Student: The target is a PAS domain-containing protein from Alphaproteobacteria: MTHQTVQGLLDYWNELRGSRPAPKRSEIEPRDLKRVLPHVFILERNDRWTYRFRLAGTGLCNVYGMEFRRHNMAALWQGESQQEILTLLNDVTGSGTIGLVEYTAETTDNRQLSLEMVLLPLAQDNGAITRVVGAIVALDEFPWVGEHMLVRQWVDRIQRLDPEELPAAPPVISAARKVVQAIPPRPAPNPSLGTRRQTHTAERPYLRLVRDASLQIDKAK
The starting design is a 63-residue minibinder: MKSLKERLLEILEDFEDNLEQFIVYLINSYADYTGVDSDEDVEKISKLGTAEEIKEFIRKNFK

Co-folded model of the target and the binder:
């Protein structure tokens, strides 16, 4: 079972790449992804241990209570999950594998949230597959989501898909438009930014939480 | 065919109901364009509060 937001990005990616192993980063049109873009992120591979966030949608930042820019995706995961995610990311960039991840995240006071993530290869303009585009969606509709920082997470299940075995994707524009018909993900609670009167960086919740997000790096499982 | 400036201005038209999300996209686009991930630039772009301010930034800073 795949959440409609994750499926929407997968369908768009598949249509965009055609028969290539991956589409180019420059071919992604945010207007075609408008409804799913708050859940979307882009990683850049620096080496086999380091996949840094280049972009993370506002909905994702709100769910986690952190800003992701420059942070290593691997640092979000503890213990065996960190190695599992790194191996999967290296398969995505190295072999063009599609990754689907079901996982659980937890607050400091042990509230648990189930999530789903997709990881898709993305080529630079020179053809090198050194980026990953993905989406994360919360599967639970708890009222506290977005009110408490997520500070640790663990893999529940990983699936690997071969792009050559995917069914033909629906047309790109139609896929983006039809995402709204399915069961929408529960939106994160409106951050205090939405009730504030300005766009100061210090006043944006996800920018204030960037320093706190690095606490996940220090936390033992 | 279209320059990055022209594309960004077109994209902005579709995001006028969610400028905060466009700002996240613009920060990333500018870092890619300049090759520099600058906290000063992030701060500057994050302070843009209206579609007109964003258009002026795009016109001045992209080709």
């Amino acid at each position: 079972m795949t959440h409609q937001t994750v499926q929407g990005l997968l369908d768009y990616w598949n249509e965009l790449r055609g028969s290539r192993p991956a589409p180019k980063r420059s071919e992604i049109e945010p207007r075609d992804l408008k409804r799913v873009l708050p859940h979307v992120f882009i990683l850049e591979r620096n080496d086999r241990w380091t996949y840094r966030f280049r972009l993370a949608g506002t909905g994702l930042c709100n769910v986690y209570g952190m800003e992701f820019r420059r942070h290593n995706m691997a640092a979000l995961w503890q213990g065996e999950s960190q190695q599992e995610i790194l191996t999967l990311l290296n398969d995505v960039t190295g072999s063009g594998t599609i990754g689907l991840v079901e996982y659980t995240a937890e607050t400091t006071d042990n509230r648990q949230l189930s999530l789903e993530m997709v990881l898709l290869p993305l080529a630079q303009d020179n053809g090198a597959i050194t980026r990953v585009v993905g989406a994360i969606v919360a599967l639970d509709e708890f009222p506290w989501v977005g009110e408490h920082m997520l500070v640790r997470q663990w893999v529940d299940r990983i699936q690997r898909l071969d792009p050559e075995e995917l069914p033909a994707a629906p047309p790109v524009i139609s896929a983006a438009r039809k995402v709204v018909q399915a069961i929408p993900p529960r939106p994160a609670p409106n951050p205090s930014l939405g009730t504030r009167r300005q766009t100061h960086t210090a006043e944006r919740p996800y920018l204030r939480l960037v320093r706190d997000a690095s606490l996940q790096i220090d936390k033992a499982k | 065919m279209k320059s990055l400036k022209e594309r960004l201005l077109e994209i902005l038209e579709d995001f006028e109901d969610n400028l905060e999300q466009f700002i996240v996209y613009l920060i990333n686009s500018y870092a890619d364009y300049t090759g520099v991930d600058s906290d000063e630039d992030v701060e500057k772009i994050s302070k843009l509060g209206t579609a007109e301010e964003i258009k002026e930034f795009i016109r001045k800073n992209f080709k």
How does it sit on the target?

Tutor: All the structures and binding outcomes here come from computational prediction, not measurement. The binder covers a patch rich in basic residues. On its first helix, Ile11 and Phe15 rest against target Pro30 and Arg31, while Arg7 pairs with target Glu29. On its second, Gln21, Tyr25 and Asn28 meet target Leu37, Pro30 and Leu55, respectively. The binder's Glu10, Asp17, Glu20, Asp32, Asp37 and Asp39 form salt bridges. This design is the first parent, and any mutant that ranks higher takes over that role.

Student: Is it correct to say that D32S outperforms the parent?

Tutor: Incorrect; it is predicted to underperform. Binder Asp32, on the second helix, forms salt bridges with target Arg25, Arg54 and Arg131. With serine, the binder cannot be placed reliably. A neutral hydroxyl is probably a poor substitute for a carboxylate among so many positive charges.

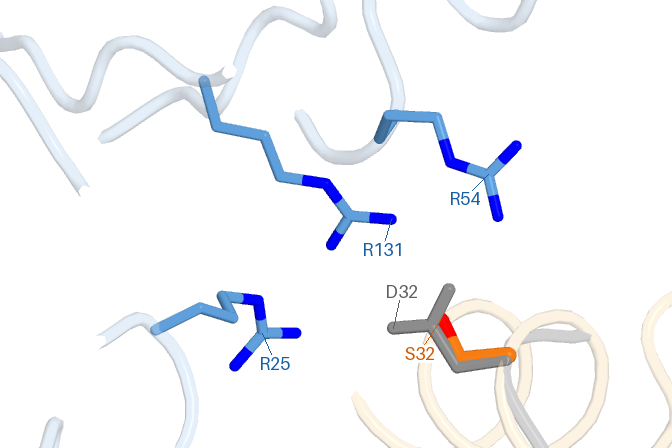
D32S is laid onto the parent's pose, with the old side chain gray, the new one orange, and target Arg25, Arg54 and Arg131 blue. Dashes in these pictures mark polar contacts in a single prediction; a bond that most other predictions lack is treated as absent in the text.

Student: Would you label Y25R with G49A a gain, a loss or neutral?

Tutor: A predicted loss. Binder Tyr25 lies against target Pro30, while Gly49, in a binder loop, has no lasting contact. The mutant's pose is uncertain. Arginine may suit this partly nonpolar, largely basic patch poorly, but the effects of the two mutations cannot be separated.

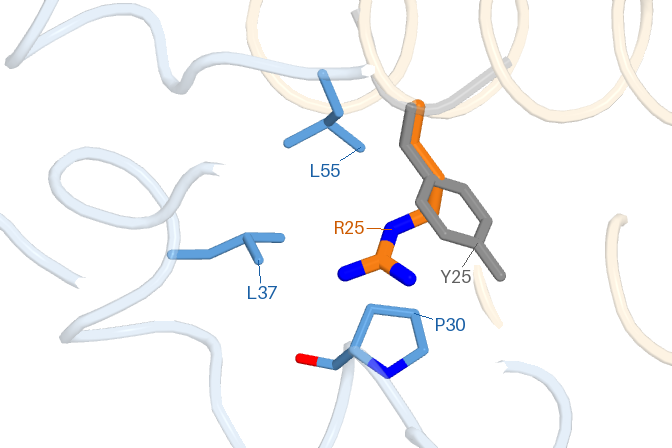
Y25R is overlaid on the parent's pose beside target Pro30, Leu37 and Leu55.

Student: What's the binding outcome of K47E?

Tutor: A predicted reduction. Lys47, on the binder's third helix, has no consistent partner on the target, yet the mutant lacks a dependable pose. The contacts don't explain this result.

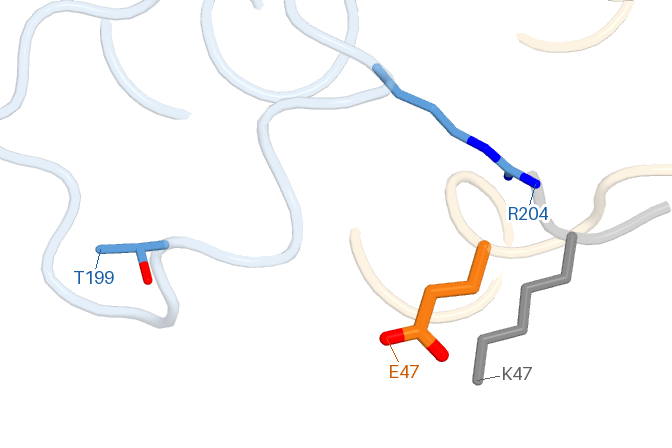
K47E is shown with target Thr199 and Arg204.

Student: Where does G49T belong: stronger binder, weaker binder or no change?

Tutor: No change in modelled binding. The pose moves, but neither glycine nor threonine at this loop position keeps hold of the target. The parent stays.

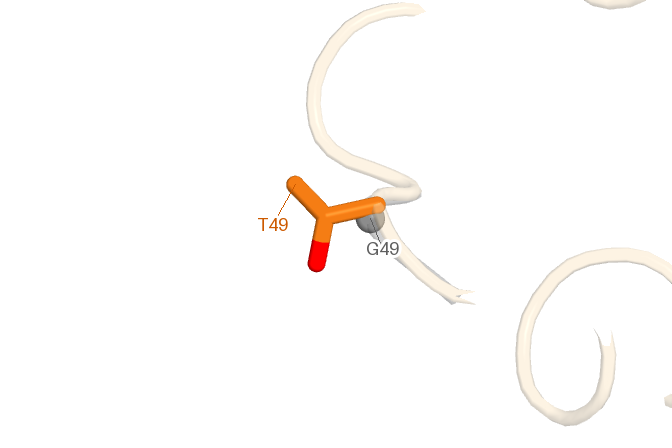
G49T is shown with the parent laid onto the new pose and no target residue near enough to draw.

Student: My colleague thinks E10Q binds more poorly than the parent. Is that true?

Tutor: Yes, the prediction agrees. Glu10, on the binder's first helix, forms a salt bridge with target Arg31, and the mutant has no trustworthy placement. Glutamine is similar in size but neutral, which suggests that the charge matters.

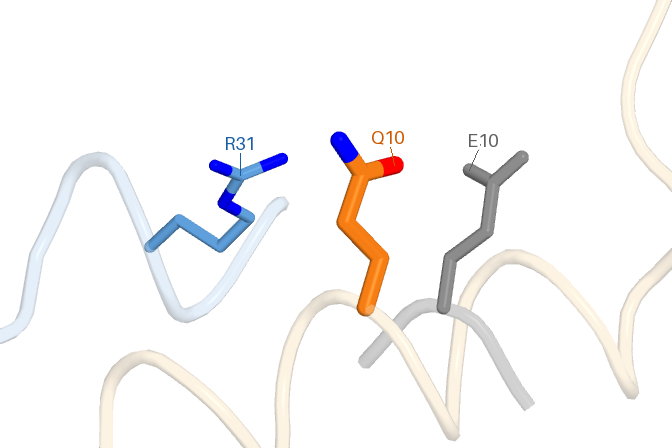
E10Q is shown beside target Arg31.

Student: Quick check on D17Y: gain, loss or wash?

Tutor: A computed loss. Asp17, in the loop after the binder's first helix, pairs with target Lys34. Tyrosine cannot supply that negative charge, which may be why no clear pose emerges.

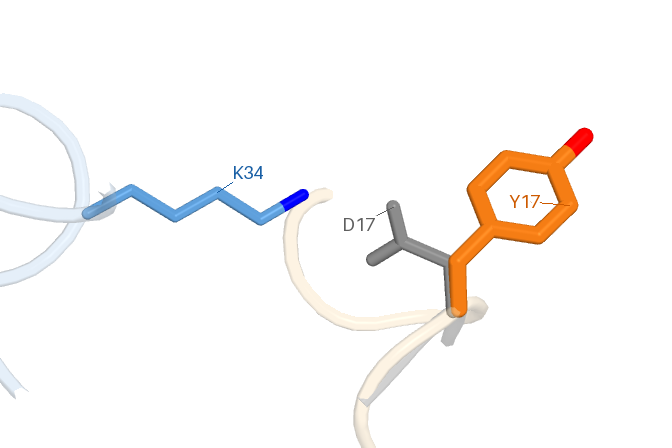
D17Y is laid onto the parent's pose next to target Lys34.

Student: Is it correct that Y25W outperforms the parent?

Tutor: Correct; it is predicted to bind better and becomes the parent. Where tyrosine rests only on target Pro30, tryptophan also reaches target Arg25, Ile28, Leu37 and Leu55. Its larger ring system probably covers this mostly nonpolar surface more fully. The pose adjusts, and binder Asn28 gains hydrogen bonds to target Arg25 and the backbone of target Arg54.

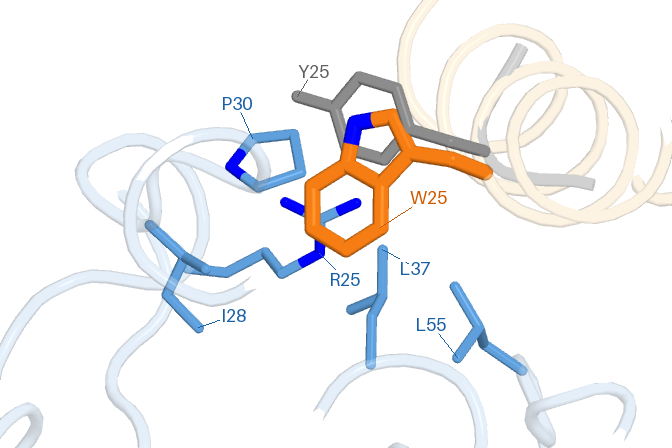
Y25W is shown among target Arg25, Ile28, Pro30, Leu37 and Leu55.

Student: How would you label N28D: gain, loss or neutral?

Tutor: A large predicted gain, carried forward alongside Trp25. Binder Asp28 replaces those hydrogen bonds with salt bridges to target Arg25 and Arg54, and lies against target Arg54 and Leu55. Adding negative charge with little change in shape seems to suit the arginines. The binder shifts, and a salt bridge from its Asp14 to target Arg31 is lost.

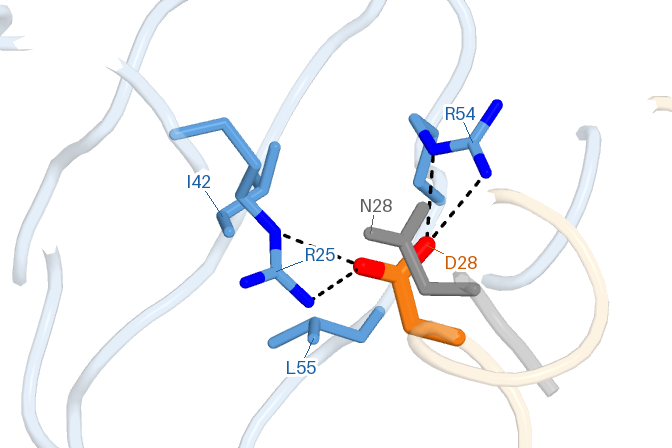
N28D is shown with target Arg25, Ile42, Arg54 and Leu55.

Student: What happens to binding with L19H plus G49S?

Tutor: A reduction is predicted. Binder positions 19, on the second helix, and 49 have no stable target contact before or after. The pose changes, but the contacts offer no explanation.

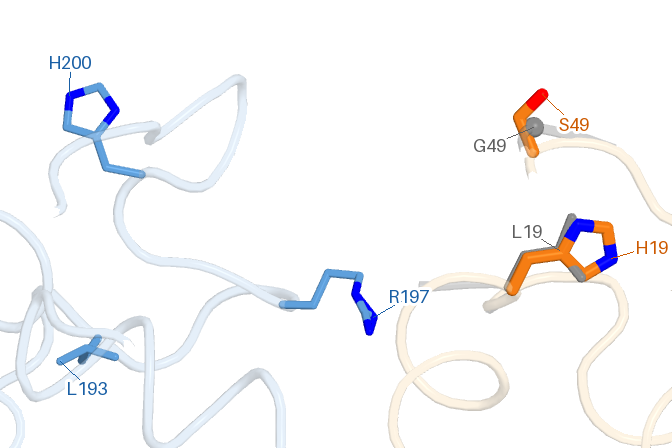
L19H and G49S are shown with target Leu193, Arg197 and His200.

Student: Which bin takes E13V with L19K: stronger, weaker or no change?

Tutor: Weaker, as modelled. Neither binder position 13, on the first helix, nor 19 engages the target steadily in either design. The binder moves and its Asp14 regains the bridge to target Arg31, which doesn't account for a decline. Both mutants lacking Leu19 fare worse, so it might support the binder's fold, but each carries another mutation.

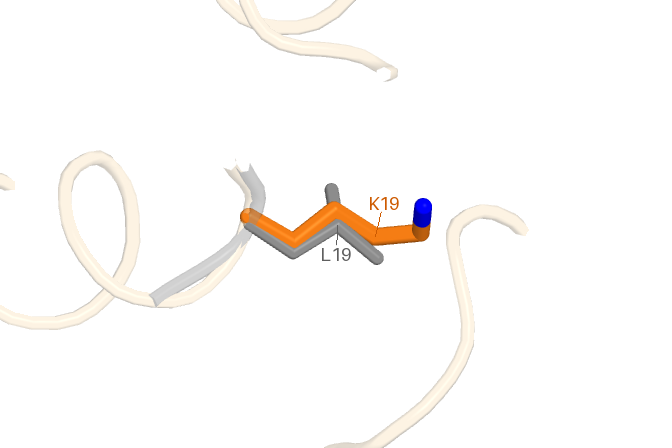
L19K is shown with the parent laid onto the new pose and no target residue within drawing range.

Student: Is my colleague right to expect poorer binding from E13W with A51M?

Tutor: Yes, according to the prediction. Binder Trp13 finds a contact with target Arg186 that glutamate lacks, while position 51, on the fourth helix, remains without a partner. In the altered pose, binder Ile11 and Phe15 lose their packing against target Arg31, and binder Glu20 against target Thr58. Those losses may outweigh the new contact.

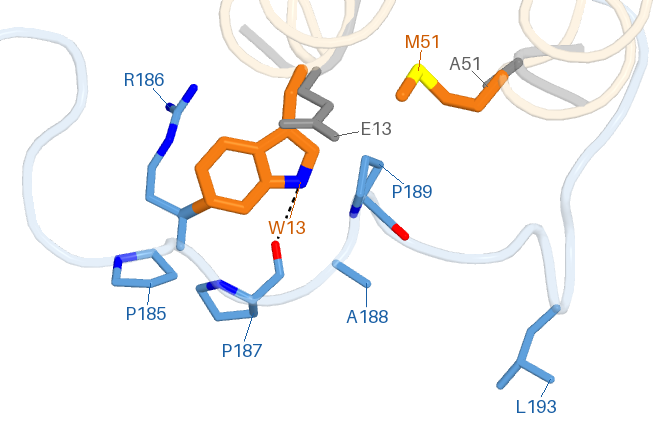
E13W and A51M are shown with target Pro185 through Pro189 and Leu193.

Student: And D14E with W25F: gain, loss or wash?

Tutor: A large predicted loss. On the binder's first helix, Glu14 keeps aspartate's contacts and adds salt bridges to target Arg31 and Arg177. But the pose shifts, and binder Phe25 touches only target Pro30, as tyrosine does. Losing tryptophan's broad coverage is the likelier cause, although this pair doesn't isolate it.

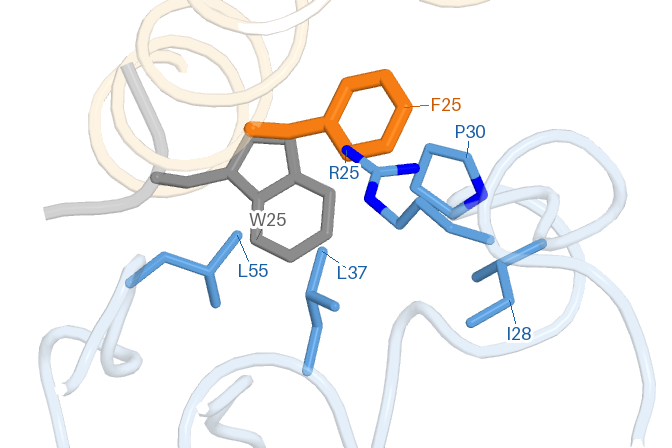
W25F is shown with target Arg25, Ile28, Pro30, Leu37 and Leu55.

Student: Would it be correct to say that D14L with D37R outperforms the parent?

Tutor: Incorrect; its predicted binding is far worse. The binder's loop residue Asp37 bridges to target Arg69 and Arg70. Arginine gives up those bridges and, despite some packing and a hydrogen bond, puts positive charge beside target Arg54 and Arg69. Binder Leu14 keeps the backbone hydrogen bond to target Lys34, but as the binder moves, its positions 11, 14 and 15 all stop packing against target Arg31. Repulsion and lost packing may both contribute.

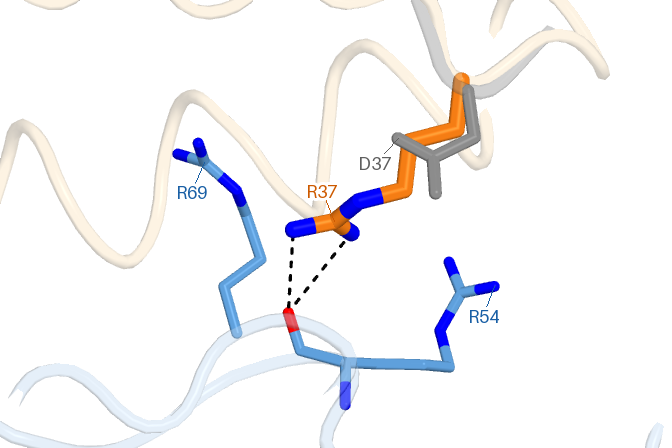
D37R is shown near target Arg54 and Arg69, with the parent laid onto the new pose.

Student: What label fits D28F with S29E: gain, loss or neutral?

Tutor: A predicted gain, making this the new parent. Binder Phe28 trades aspartate's salt bridges for packing against target Arg25, Ile42, Arg54 and Leu55. Next door, binder Ser29 only grazes target Arg25, whereas glutamate forms a salt bridge with it. The pose shifts, and binder Trp25 loses contact with that arginine. Plausibly the ring covers nonpolar surface while its neighbour supplies the charge, but neither earns the credit alone.

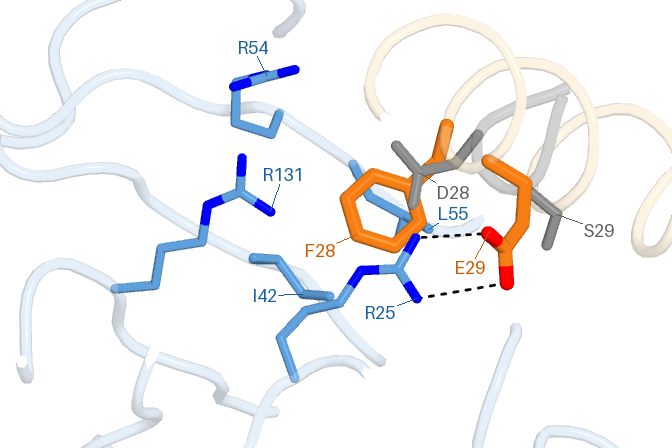
D28F and S29E are shown with target Arg25, Ile42, Arg54, Leu55 and Arg131.

Student: What's the outcome of F28W with E29D?

Tutor: A large reduction in predicted binding. Binder Trp28 still meets target Arg25, Ile42 and Leu55 but loses Arg54. Binder Asp29 keeps the bridge to target Arg25, and binder Asp14 gains one to target Arg31. The bulkier ring or shorter acid may fit less well, though such modest contact changes hardly explain so large a drop.

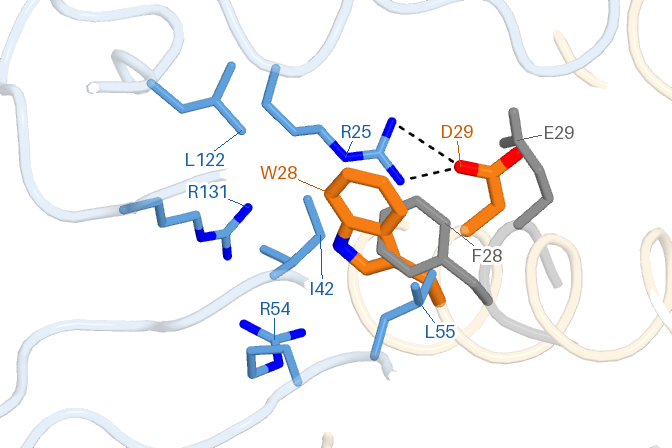
F28W and E29D are shown with target Arg25, Ile42, Arg54, Leu55, Leu122 and Arg131.

Student: How does Q21D sort: stronger, weaker or no change?

Tutor: No real change is predicted, so the parent keeps Gln21. Glutamine leans on target Leu37 and hydrogen bonds to both the backbone and side chain of target Thr58. Aspartate retains only the side-chain bond, suggesting that the other contacts are dispensable or compensated for.

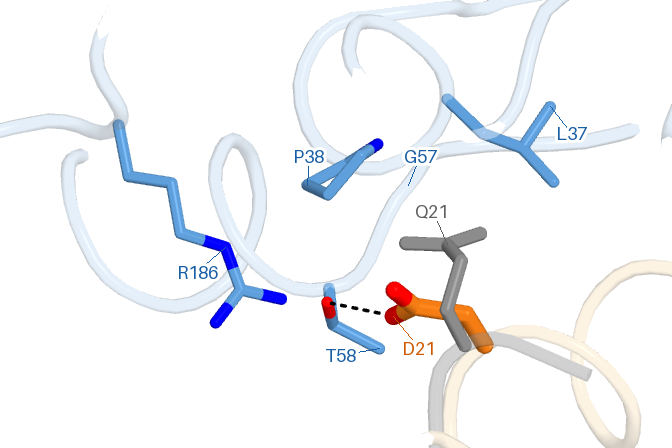
Q21D is shown with target Leu37, Pro38, Gly57, Thr58 and Arg186.

Student: My colleague suspects that F15W with D17W binds more poorly than the parent. Do you agree?

Tutor: Yes, weaker binding is expected. Binder Trp15 keeps phenylalanine's contacts with target Pro30 and Leu37 but loses Arg31 and Lys34. Binder Trp17 lies against target Lys34 and Pro38, giving up the salt bridge. In the shifted pose, binder Asp14 loses its backbone hydrogen bond to target Lys34 and gains a bridge to target Arg31. The disruption around that lysine may be responsible.

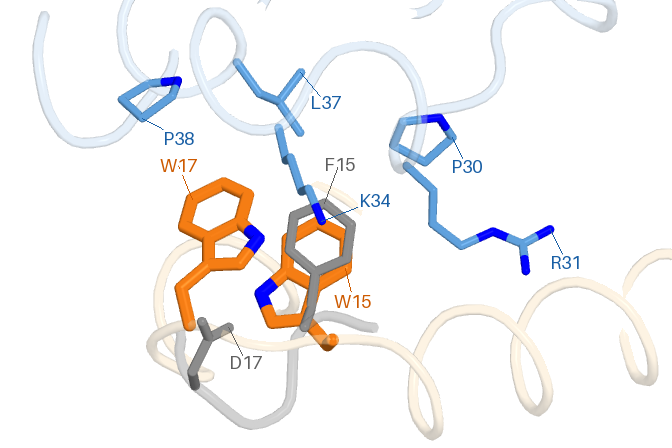
F15W and D17W are shown with target Pro30, Arg31, Lys34, Leu37 and Pro38.

Student: Quick check on I23V: gain, loss or wash?

Tutor: A predicted wash, and the parent stays. Neither side chain at this position on the binder's second helix makes a persistent target contact, and the small trim appears tolerated.

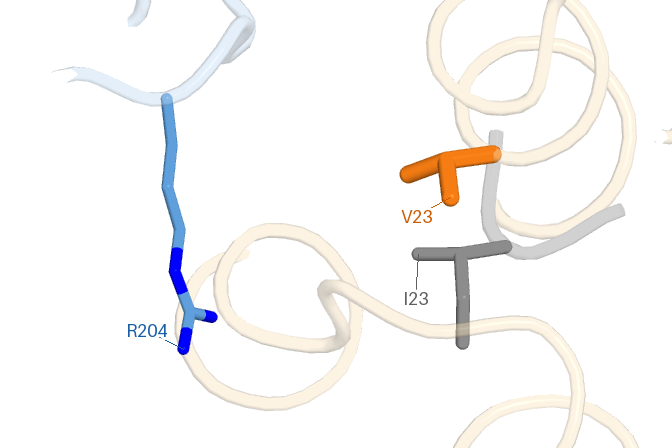
I23V is shown with target Arg204.

Student: Which design ranks best overall?

Tutor: The one carrying Y25W, N28F and S29E relative to the start. It is predicted to bind far better than the starting design, with a confidently modelled interface. Its sequence is: MKSLKERLLEILEDFEDNLEQFIVWLIFEYADYTGVDSDEDVEKISKLGTAEEIKEFIRKNFK

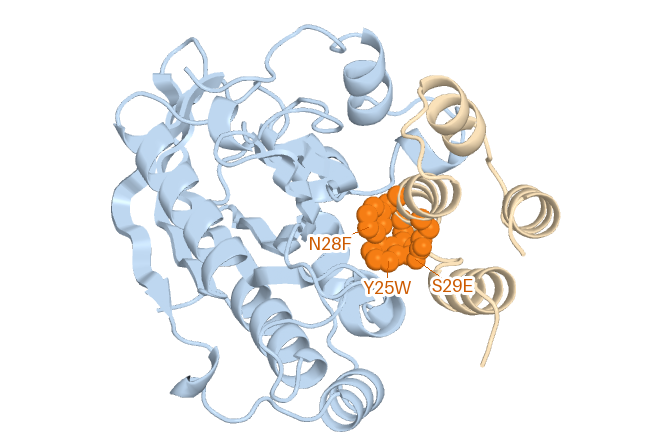
The whole final complex is shown with the target pale blue, the binder pale orange, and side chains that differ from the start as orange spheres.

Student: So what does this target want from a binder?

Tutor: The predictions favor an aromatic centre surrounded by acids. At binder position 25, they favor tryptophan spread over target Ile28, Pro30, Leu37 and Leu55. At 28, aspartate does much better than asparagine, and phenylalanine paired with glutamate at 29 does better still. Binder Ile11 and Phe15 extend the packing around target Pro30 and Arg31.

Around that centre, they favor keeping binder Glu10 for target Arg31, binder Asp17 for target Lys34, and binder Asp32 for target Arg25, Arg54 and Arg131. Binder Asp37 and Asp39 pair with target Arg69 and Arg70, though neither is tested alone.

They disfavor removing the charge at binder positions 10, 17 or 32. On the less direct evidence of paired mutations, they also discourage arginine at 25 or 37, a smaller ring at 25, tryptophan at 15 or 28, and replacing Leu19. Extra salt bridges do not guarantee better predicted binding, so the favored design matches the target's positive charges while preserving the aromatic packing.